User: The target is (S)-norcoclaurine synthase from Asteroideae: MFGSLSEEVEVKVSADKAWQLYGTIKLGEIAAKHTLEHIDVIEGDGGVGTIIKVTFKPGSRVSYCKEKFTMIDNDKMVREVEIIEGGYLDFGFTLYRIRIEVKDNPNDETGSSCVVKMTIEYEVKEEAADNTSLATIEPFVVLMKFANEHLLSST

The starting binder is a nanobody: DVQLVESGGGLVQAGGSLGLSCAASGTISSINLMGWYRQAPGKQREMVATSILGDITRYADSAKGRFTISRDNAKNTVYLQMNSLKPEDTAVYYCNYRELEYEMPEGEYWGQGTQVTVSS

Predicted structure:
Amino acid sequence: MFGSLSEEVEVKVSADKAWQLYGTIKLGEIAAKHTLEHIDVIEGDGGVGTIIKVTFKPGSRVSYCKEKFTMIDNDKMVREVEIIEGGYLDFGFTLYRIRIEVKDNPNDETGSSCVVKMTIEYEVKEEAADNTSLATIEPFVVLMKFANEHLLSST
Amino acid sequence: DVQLVESGGGLVQAGGSLGLSCAASGTISSINLMGWYRQAPGKQREMVATSILGDITRYADSAKGRFTISRDNAKNTVYLQMNSLKPEDTAVYYCNYRELEYEMPEGEYWGQGTQVTVSS
């Protein structure tokens, strides 16, 4: 069973500035300050093929997962990350992919703002269909809030 | 554990206004969503408005322009100001609280519901 959820947020920084955060492992550092316990790089340098271990906060349903950076397109400002171990995969998910996109704001001709879109795509075994509700978009809305606050306050 | 107490429901004529409030108490997470859902007789429960951390708001299409969600974070209280009420807004309104400190949702709580009736 396949599903997809997404959310877009406007941010008052250029697409290039937003991509420096959203397009790189630096986004994971924002998550580690707010919504995760910590992140460790297991393999790679932040490019395609990079594997990170995500440790969740105490009391979470899962203790960790491993995520792989599977696609990065700096020209289109799109990247994808997939869970390859633990996390949702322990709940009957056969695919869990996060897509991050930065686009020019169609309502802003100055280029001083952009739109960030986060998408989750997932596939769940038929026998685990009741677990589909575990995949929600709100934690990524929270991540975008903190990331965008960082972008607006940092120089 | 989180407890939610709703208030402010009642009977109002079409075109009128009502304000709802919901106070959360107990172990309050630092990152959470509070919101309002409603369920009319024979219908599914539907989102009306949500607020994440007091500054990210969402509205159902049916609520946009007429309803305003707000929060008092110091009181852990969410408000729904409902204006230009229509008979189709008649429903039980439920307060919702969700913890968002983790990538996977944990801890979701609901209020007992408060009846809103809009007479034609």
């Amino acid at each position: 069973m396949f599903g997809s959820l997404s959310e877009e947020v406007e941010v008052k920084v250029s697409a290039d500035k937003a991509w420096q955060l959203y397009g790189t492992i630096k986004l994971g550092e924002i998550a580690a300050k707010h919504t995760l316990e910590h992140i460790d790089v297991i393999e790679g340098d932040g490019g395609v093929g990079t594997i990170i271990k995500v440790t969740f906060k105490p009391g979470s349903r899962v203790s960790y997962c491993k995520e792989k950076f599977t696609m990065i397109d700096n020209d289109k400002m799109v990247r994808e990350v997939e869970i390859i171990e633990g996390g949702y995969l322990d709940f009957g998910f056969t695919l869990y992919r996060i897509r991050i996109e930065v686009k020019d704001n169609p309502n802003d001709e100055t280029g001083s703002s952009c739109v960030v879109k986060m998408t989750i795509e997932y596939e769940v075994k038929e026998e685990a269909a009741d677990n589909t509700s575990l995949a929600t978009i709100e934690p990524f809305v929270v991540l975008m809030k903190f990331a965008n606050e960082h972008l607006l306050s940092s120089t | 554990d989180v407890q939610l107490v709703e208030s402010g429901g009642g009977l109002v004529q079409a075109g009128g206004s009502l304000g709802l409030s919901c106070a959360a108490s107990g172990t309050i997470s630092s990152i959470n969503l509070m919101g309002w859902y409603r369920q009319a007789p024979g219908k599914q429960r539907e989102m009306v408005a949500t607020s994440i951390l007091g500054d990210i708001t969402r509205y159902a299409d049916s609520a946009k322009g007429r309803f305003t969600i707000s929060r008092d974070n110091a009181k852990n209280t969410v408000y729904l100001q409902m204006n230009s009420l229509k008979p189709e807004d008649t429903a039980v309104y439920y307060c919702n609280y969700r913890e968002l400190e983790y990538e996977m949702p944990e801890g979701e709580y609901w209020g007992q519901g408060t009846q809103v009736t809009v007479s034609s």

How does it sit on the target?

Advisor: All structures and binding changes here are computed, and none is confirmed by measurement. Numbering is sequential along each chain, with no antibody scheme.

The binder's Ile31 and Leu33 in CDR1, and Ile52, Leu53 and Ile56 in CDR2, lie along the target's helical stretch from Glu138 to Phe146. Salt bridges join binder Asp55 to target Lys145, binder Arg58 to target Glu7 and Glu138, and binder Arg98 to target Glu138. CDR3 reaches the target loop from Phe56 to Arg61, and its Met104 rests against target Tyr88 and Phe91.

User: The first trial is L53P. In CDR2, Leu53 packs against target Lys145 and Phe146. What happens?

Advisor: The replacement is predicted to impair binding severely, leaving no reliable pose. Proline probably restricts the loop's backbone and lacks the reach to cover that helix surface.

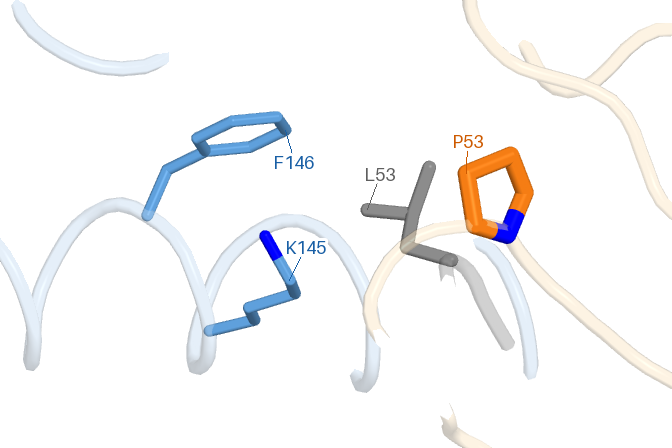
L53P near target Lys145 and Phe146, with the old side chain gray, the new one orange and target residues blue. Only one of the repeated predictions is pictured each time, with dashes for its possible hydrogen bonds; the text follows the consensus of the predictions, so the two can differ.

User: What about L100K in CDR3, where leucine touches target Glu138 and Val142?

Advisor: This variant is far less likely to bind, by the model, and cannot be placed with confidence. Lysine could in principle pair with the glutamate, but its charge may be unwelcome on a partly nonpolar patch.

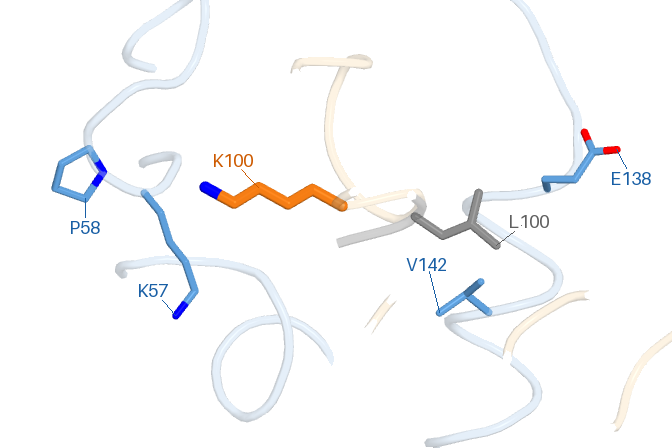
L100K beside target Glu138 and Val142.

User: Next is E106D. This CDR3 glutamate contacts target Ser60 and Arg61 and hydrogen-bonds to the arginine's backbone.

Advisor: It is predicted to improve binding and becomes the parent sequence, the design that new replacements are made on and compared with. Asp106 only grazes target Arg61, but the pose shifts. Binder Glu101 gains a salt bridge to target Lys57, and binder Glu103 leaves the like-charged target Glu67 and gains a backbone hydrogen bond with target Ser60. The benefit probably comes from this resettling of the loop.

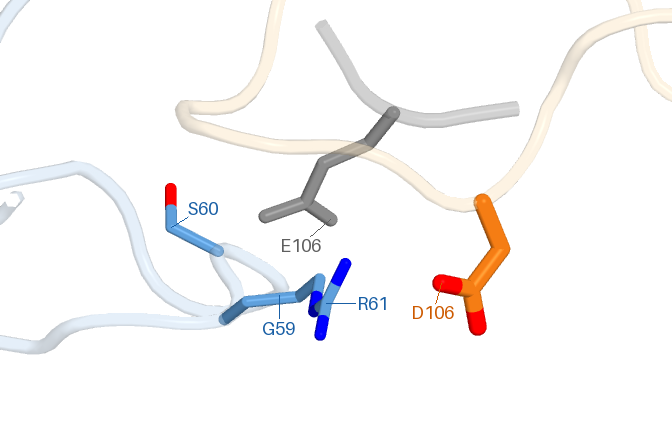
E106D beside target Gly59, Ser60 and Arg61.

User: And L53Y, with Leu53 now resting on target Lys145?

Advisor: The design is predicted to bind far worse than the parent sequence. No dependable pose emerges, so there are no contacts to explain why.

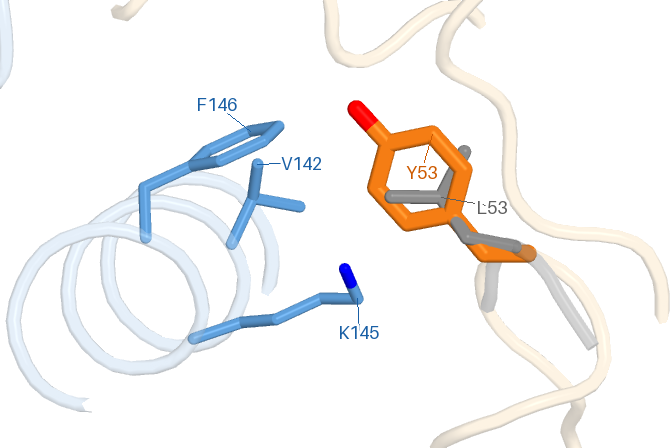
L53Y near target Val142, Lys145 and Phe146.

User: How does L100F fare? Leu100 currently leans on target Glu138.

Advisor: It is predicted to impair binding greatly, and the model finds no convincing placement. Phenylalanine keeps the nonpolar character, but this version of the loop may not accommodate its shape easily.

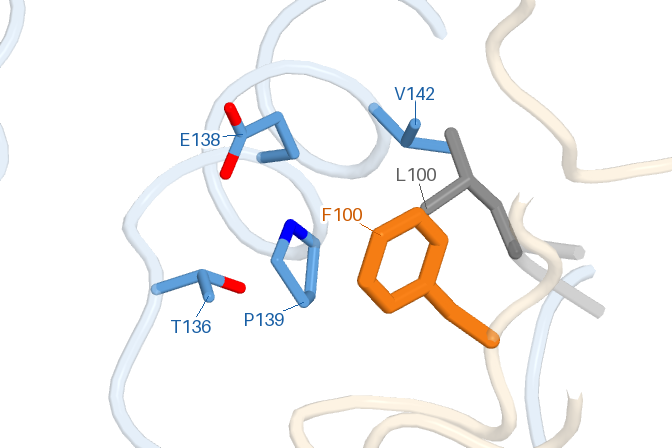
L100F near target Thr136, Glu138 and Pro139.

User: Suppose L100F comes with P105S. Leu100 touches target Glu138, while Pro105 in CDR3 has no lasting target contact.

Advisor: The pair is much less likely to bind, by the model, and the pose stays uncertain. Serine should loosen the backbone, but it does not rescue L100F here.

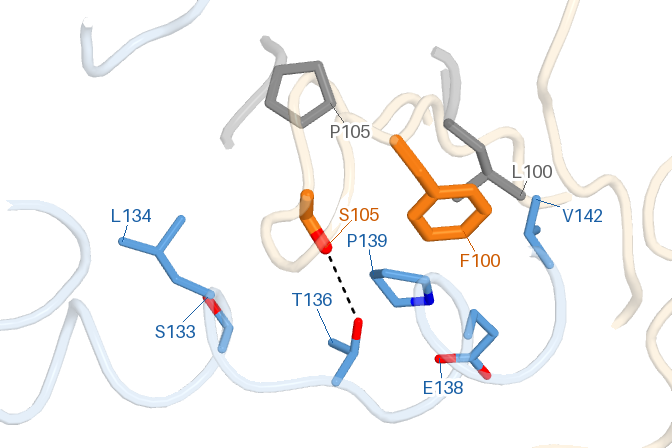
L100F and P105S with target Leu134, Thr136 and Glu138.

User: Now I56V with E103L. Binder Ile56 covers target Val141 and Lys145. Binder Glu103 touches target Phe56 and Val62 and forms hydrogen bonds with target Ser60, Arg61 and Tyr88.

Advisor: Together they are predicted to bind more weakly. In a shifted pose, Val56 keeps only target Lys145, and Leu103 meets target Phe56, Cys65 and Ile83. The salt bridges from binder Arg58 to target Glu7 and from binder Glu101 to target Lys57 disappear. Lost polar contacts may outweigh the new packing, though neither replacement can be blamed individually.

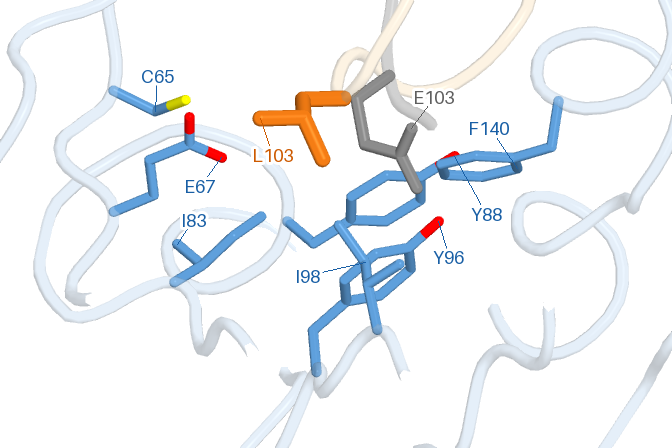
E103L near target Cys65, Ile83 and Tyr88, with the old binder laid onto the new pose.

User: What of S30D with L100F? Ser30 in CDR1 makes no consistent contact, and Leu100 sits on target Glu138.

Advisor: This design is predicted to bind worse. Asp30 also has no stable partner, while Phe100 touches target Glu138 and Pro139. The pose moves, and binder Glu101 loses its salt bridge to target Lys57, which may cost more than the ring gains. The contacts do not explain why a pose appears here when L100F alone gives none.

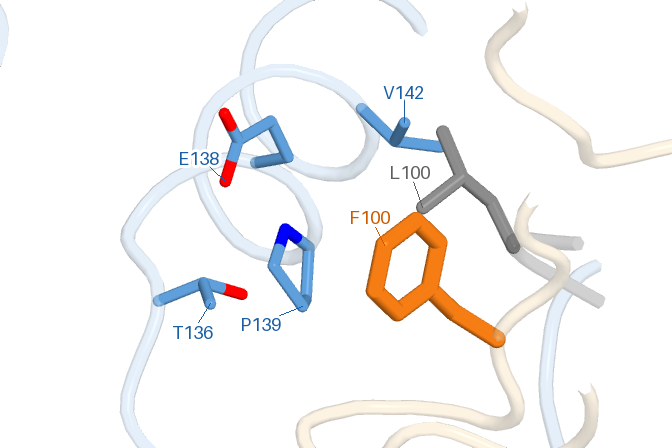
L100F with target Glu138, Pro139 and Val142.

User: Take L100F with E103L, replacing the leucine on target Glu138 and the glutamate bonded to target Ser60, Arg61 and Tyr88.

Advisor: The combination is predicted to impair binding. Phe100 covers target Glu138 and Pro139, while Leu103 reaches target Phe140 and makes a backbone hydrogen bond with target Tyr88. The pose shifts and binder Glu101 again loses target Lys57, so the new arrangement may leave that charge without a good partner.

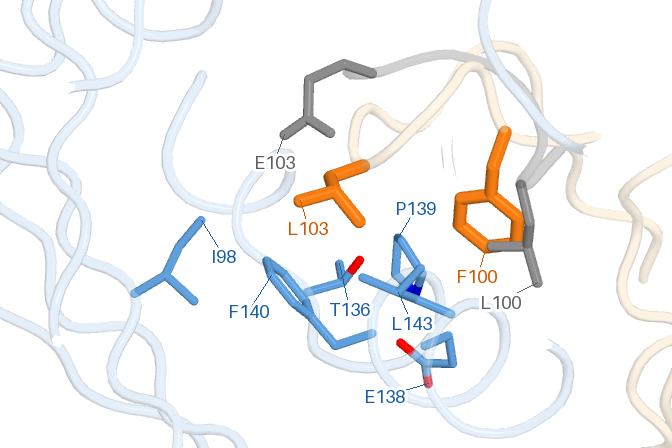
E103L and L100F near target Glu138, Pro139 and Phe140, with the old binder laid onto the new pose.

User: Another trial combines D55H, R58K, R98N and M104Y. Binder Asp55, Arg58 and Arg98 form salt bridges with target Lys145, Glu7 and Glu138, respectively. Binder Met104 lies among target Arg61, Val62, Tyr88 and Phe91.

Advisor: It is predicted to bind far more weakly, with no trustworthy pose. Disturbing the charge pairs while swapping a flexible methionine for a rigid ring could explain this, but the effects cannot be separated.

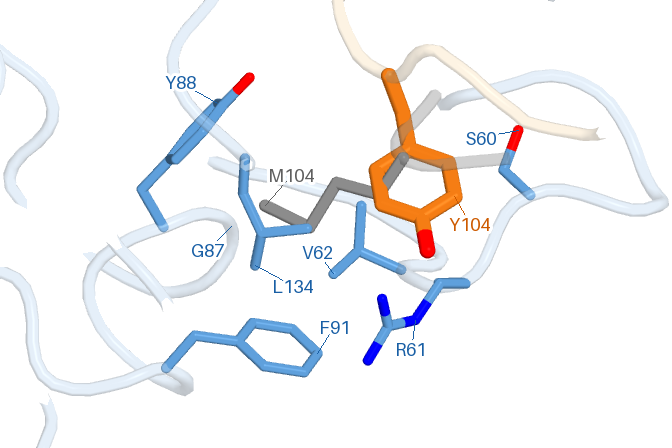
M104Y near target Arg61, Tyr88 and Phe91, with the variant laid onto the earlier design's pose.

User: And R58H, R98N, Y102Q and M104Y? The arginines and methionine have those same partners, and binder Tyr102 runs along target Lys57 through Ser60.

Advisor: By the model, this variant is also far less likely to bind, and its position is unresolved. Losing both arginines' charge pairing and the broad ring at 102 is a plausible cause. R98N and M104Y occur in both of these groups, but neither is tested alone.

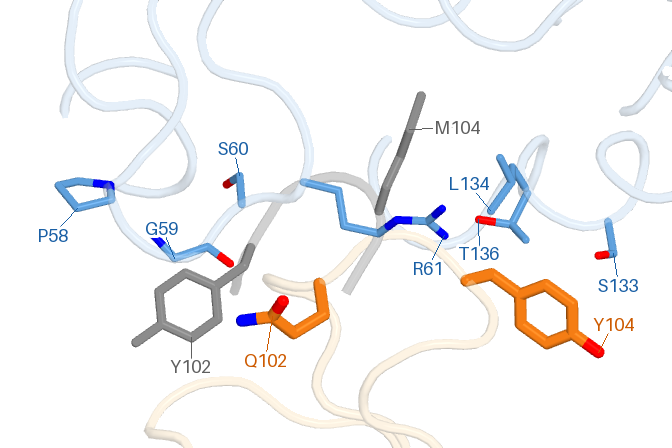
M104Y and Y102Q near target Gly59, Ser60 and Arg61, with the variant laid onto the earlier design's pose.

User: Consider E101S, E103L, P105S and D106E, all in CDR3. Glu101 pairs with target Lys57, and Glu103 bonds to target Ser60, Arg61 and Tyr88. Pro105 has no regular contact, and Asp106 brushes target Arg61.

Advisor: This set is predicted to bind more tightly and becomes the parent sequence. The pose shifts, with Ser101 touching the target only lightly. Leu103 meets target Phe140 and makes a backbone hydrogen bond with target Tyr88. Ser105 hydrogen-bonds with target Arg61 and Thr136, and the restored Glu106 with target Ser60 and Arg61.

Binder Tyr102 leaves the target loop around Gly59 and reaches target Ala31. Removing the charges at 101 and 103 may let CDR3 settle into nonpolar surroundings, but the credit belongs to the whole set.

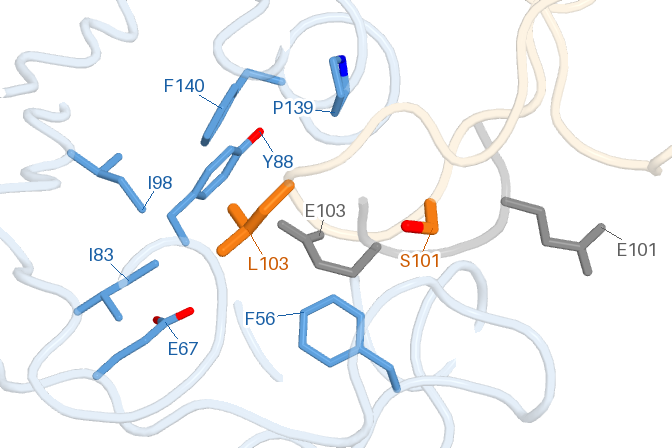
E103L and E101S near target Phe56, Tyr88 and Phe140, with the old binder laid onto the new pose.

User: What does Y102W do? Tyr102 now sits among target Ala31, Thr35, Leu36, Val54 and Phe56 and hydrogen-bonds to target Glu67.

Advisor: It is predicted to impair binding sharply. Tryptophan keeps the hydrogen bond and reaches target Leu143, but loses target Thr35, while binder Met104 loses target Phe56 and Val62. The larger ring may strain the fit, although these contacts hardly explain so large a drop.

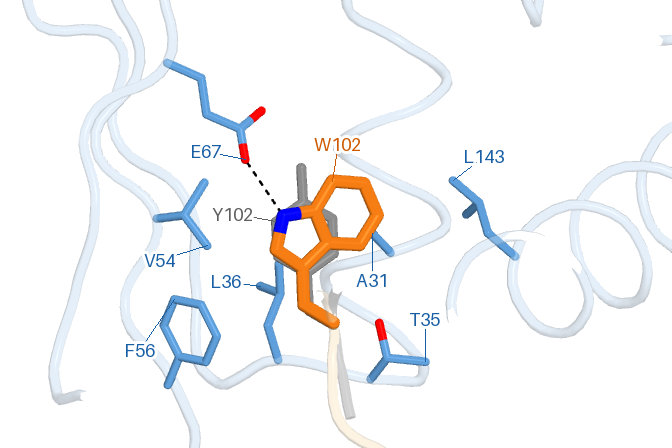
Y102W among target Leu36, Phe56, Glu67 and Leu143.

User: How about L53Y on this parent sequence, where Leu53 touches target Val142, Lys145 and Phe146?

Advisor: Predicted binding is essentially unchanged, and the replacement is not kept. Tyrosine covers the same target residues, so it seems to do leucine's job. The contrast with its earlier result suggests that tolerance here depends on how CDR3 seats the binder.

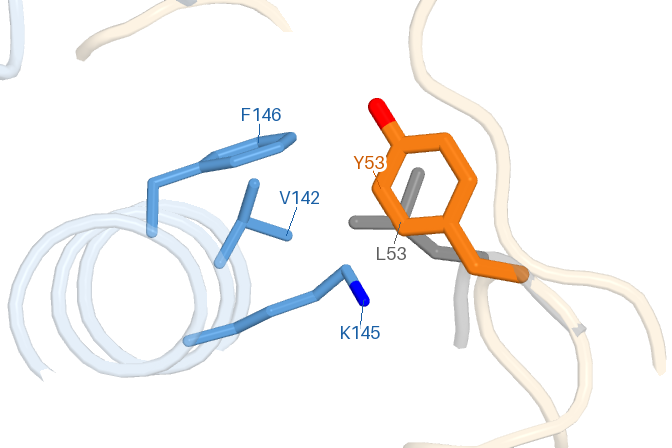
L53Y against target Val142, Lys145 and Phe146.

User: Next come I56L and S105P. Binder Ile56 contacts target Val141 and Lys145, and binder Ser105 bonds with target Arg61 and Thr136.

Advisor: The variant is less likely to bind, by the model. Leu56 loses target Lys145. Pro105 keeps the backbone bond with target Arg61 and touches target Leu134, but has no hydroxyl for target Thr136, and binder Glu106 loses its bond to target Ser60. Either replacement could be responsible.

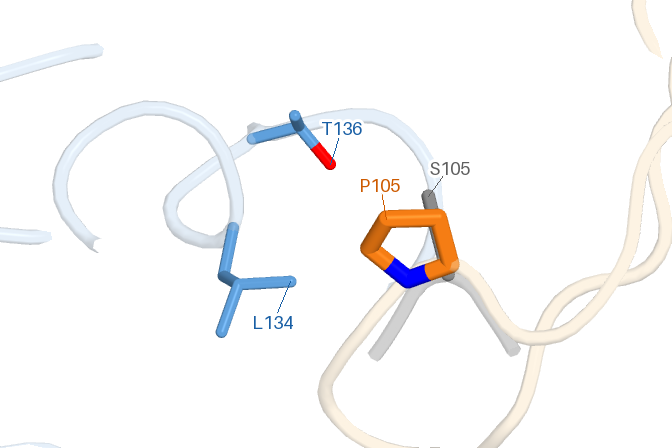
S105P beside target Leu134 and Thr136.

User: What happens with L53Y and L100F together? Leu53 lies on target Val142, Lys145 and Phe146, and Leu100 on target Glu138 and Pro139.

Advisor: The pair is predicted to bind better and becomes the parent sequence. Tyr53 keeps leucine's partners, Phe100 adds target Thr136, and binder Tyr102 gains target Phe140. Because L53Y alone is neutral on the same parent sequence, the gain points to Phe100, at least alongside Tyr53. The remodelled CDR3 probably now positions the ring usefully against the start of the helix.

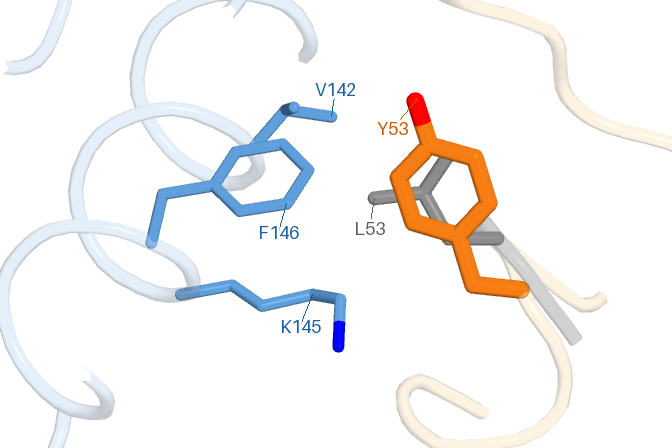
L53Y with target Val142, Lys145 and Phe146.

User: And I52P, at the CDR2 isoleucine resting on target Val142?

Advisor: That design is predicted to bind much more weakly. Pro52 touches target Val141 instead, binder Ile56 loses target Lys145, and binder Tyr102 loses target Ala31. Proline's shorter reach and constrained backbone may unsettle CDR2 on the helix.

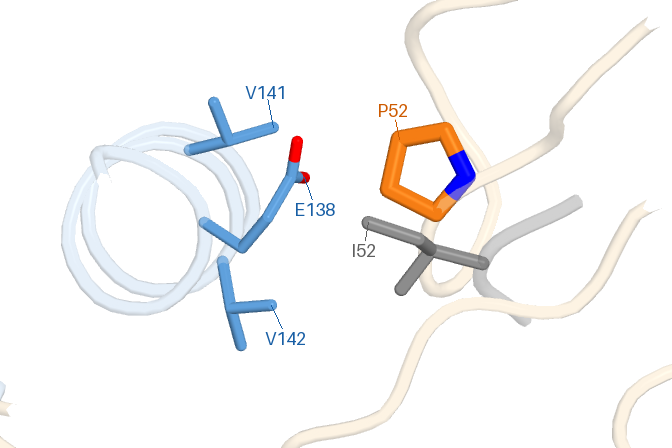
I52P near target Glu138, Val141 and Val142.

User: What about I52V, at that same contact with target Val142?

Advisor: It is predicted to impair binding, though less than proline does. Valine only skims target Glu138, Val141 and Val142, and binder Ile56 and Tyr102 lose the same contacts. Isoleucine's extra carbon seems necessary for close packing.

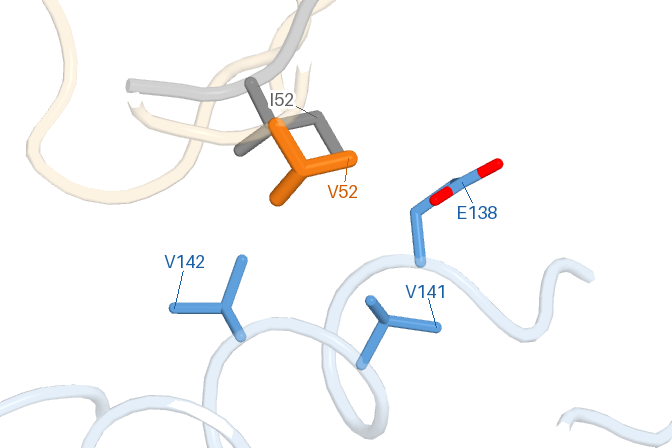
I52V near target Glu138, Val141 and Val142.

User: Which design comes out best overall?

Advisor: The one from the L53Y and L100F trial: DVQLVESGGGLVQAGGSLGLSCAASGTISSINLMGWYRQAPGKQREMVATSIYGDITRYADSAKGRFTISRDNAKNTVYLQMNSLKPEDTAVYYCNYREFSYLMSEGEYWGQGTQVTVSS

It differs from the start by L53Y, L100F, E101S, E103L and P105S, with position 106 back at glutamate. It is predicted to bind far better than the starting design, and the model is confident of its interface.

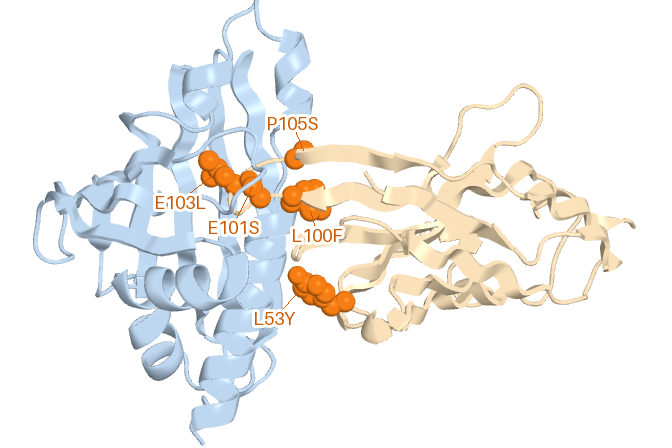
The whole final complex, with the target pale blue, the binder pale orange and side chains that differ from the start as orange spheres.

User: So what does this target want from a binder?

Advisor: The predictions favor nonpolar cover on the target helix from Val141 to Phe146, with isoleucine at binder positions 52 and 56 and tyrosine or leucine at 53. The best design also keeps salt bridges from binder Asp55 to target Lys145 and from binder Arg58 to target Glu7 and Glu138, though their individual worth is untested.

In CDR3, the predictions favor a cooperating set. Small, uncharged Ser101 accompanies Tyr102, which fills a mostly nonpolar pocket and bonds to target Glu67. Leu103 and Met104 pack around target Tyr88, while Ser105 and Glu106 hydrogen-bond to the target loop at Arg61. Only with that set in place is Phe100 favored against target Thr136, Glu138 and Pro139.

The predictions argue against proline at binder 52 or 53, a shorter side chain at 52, lysine at 100 and tryptophan at 102. They also favor judging each replacement in context, since one that impairs predicted binding on one parent sequence can help on another.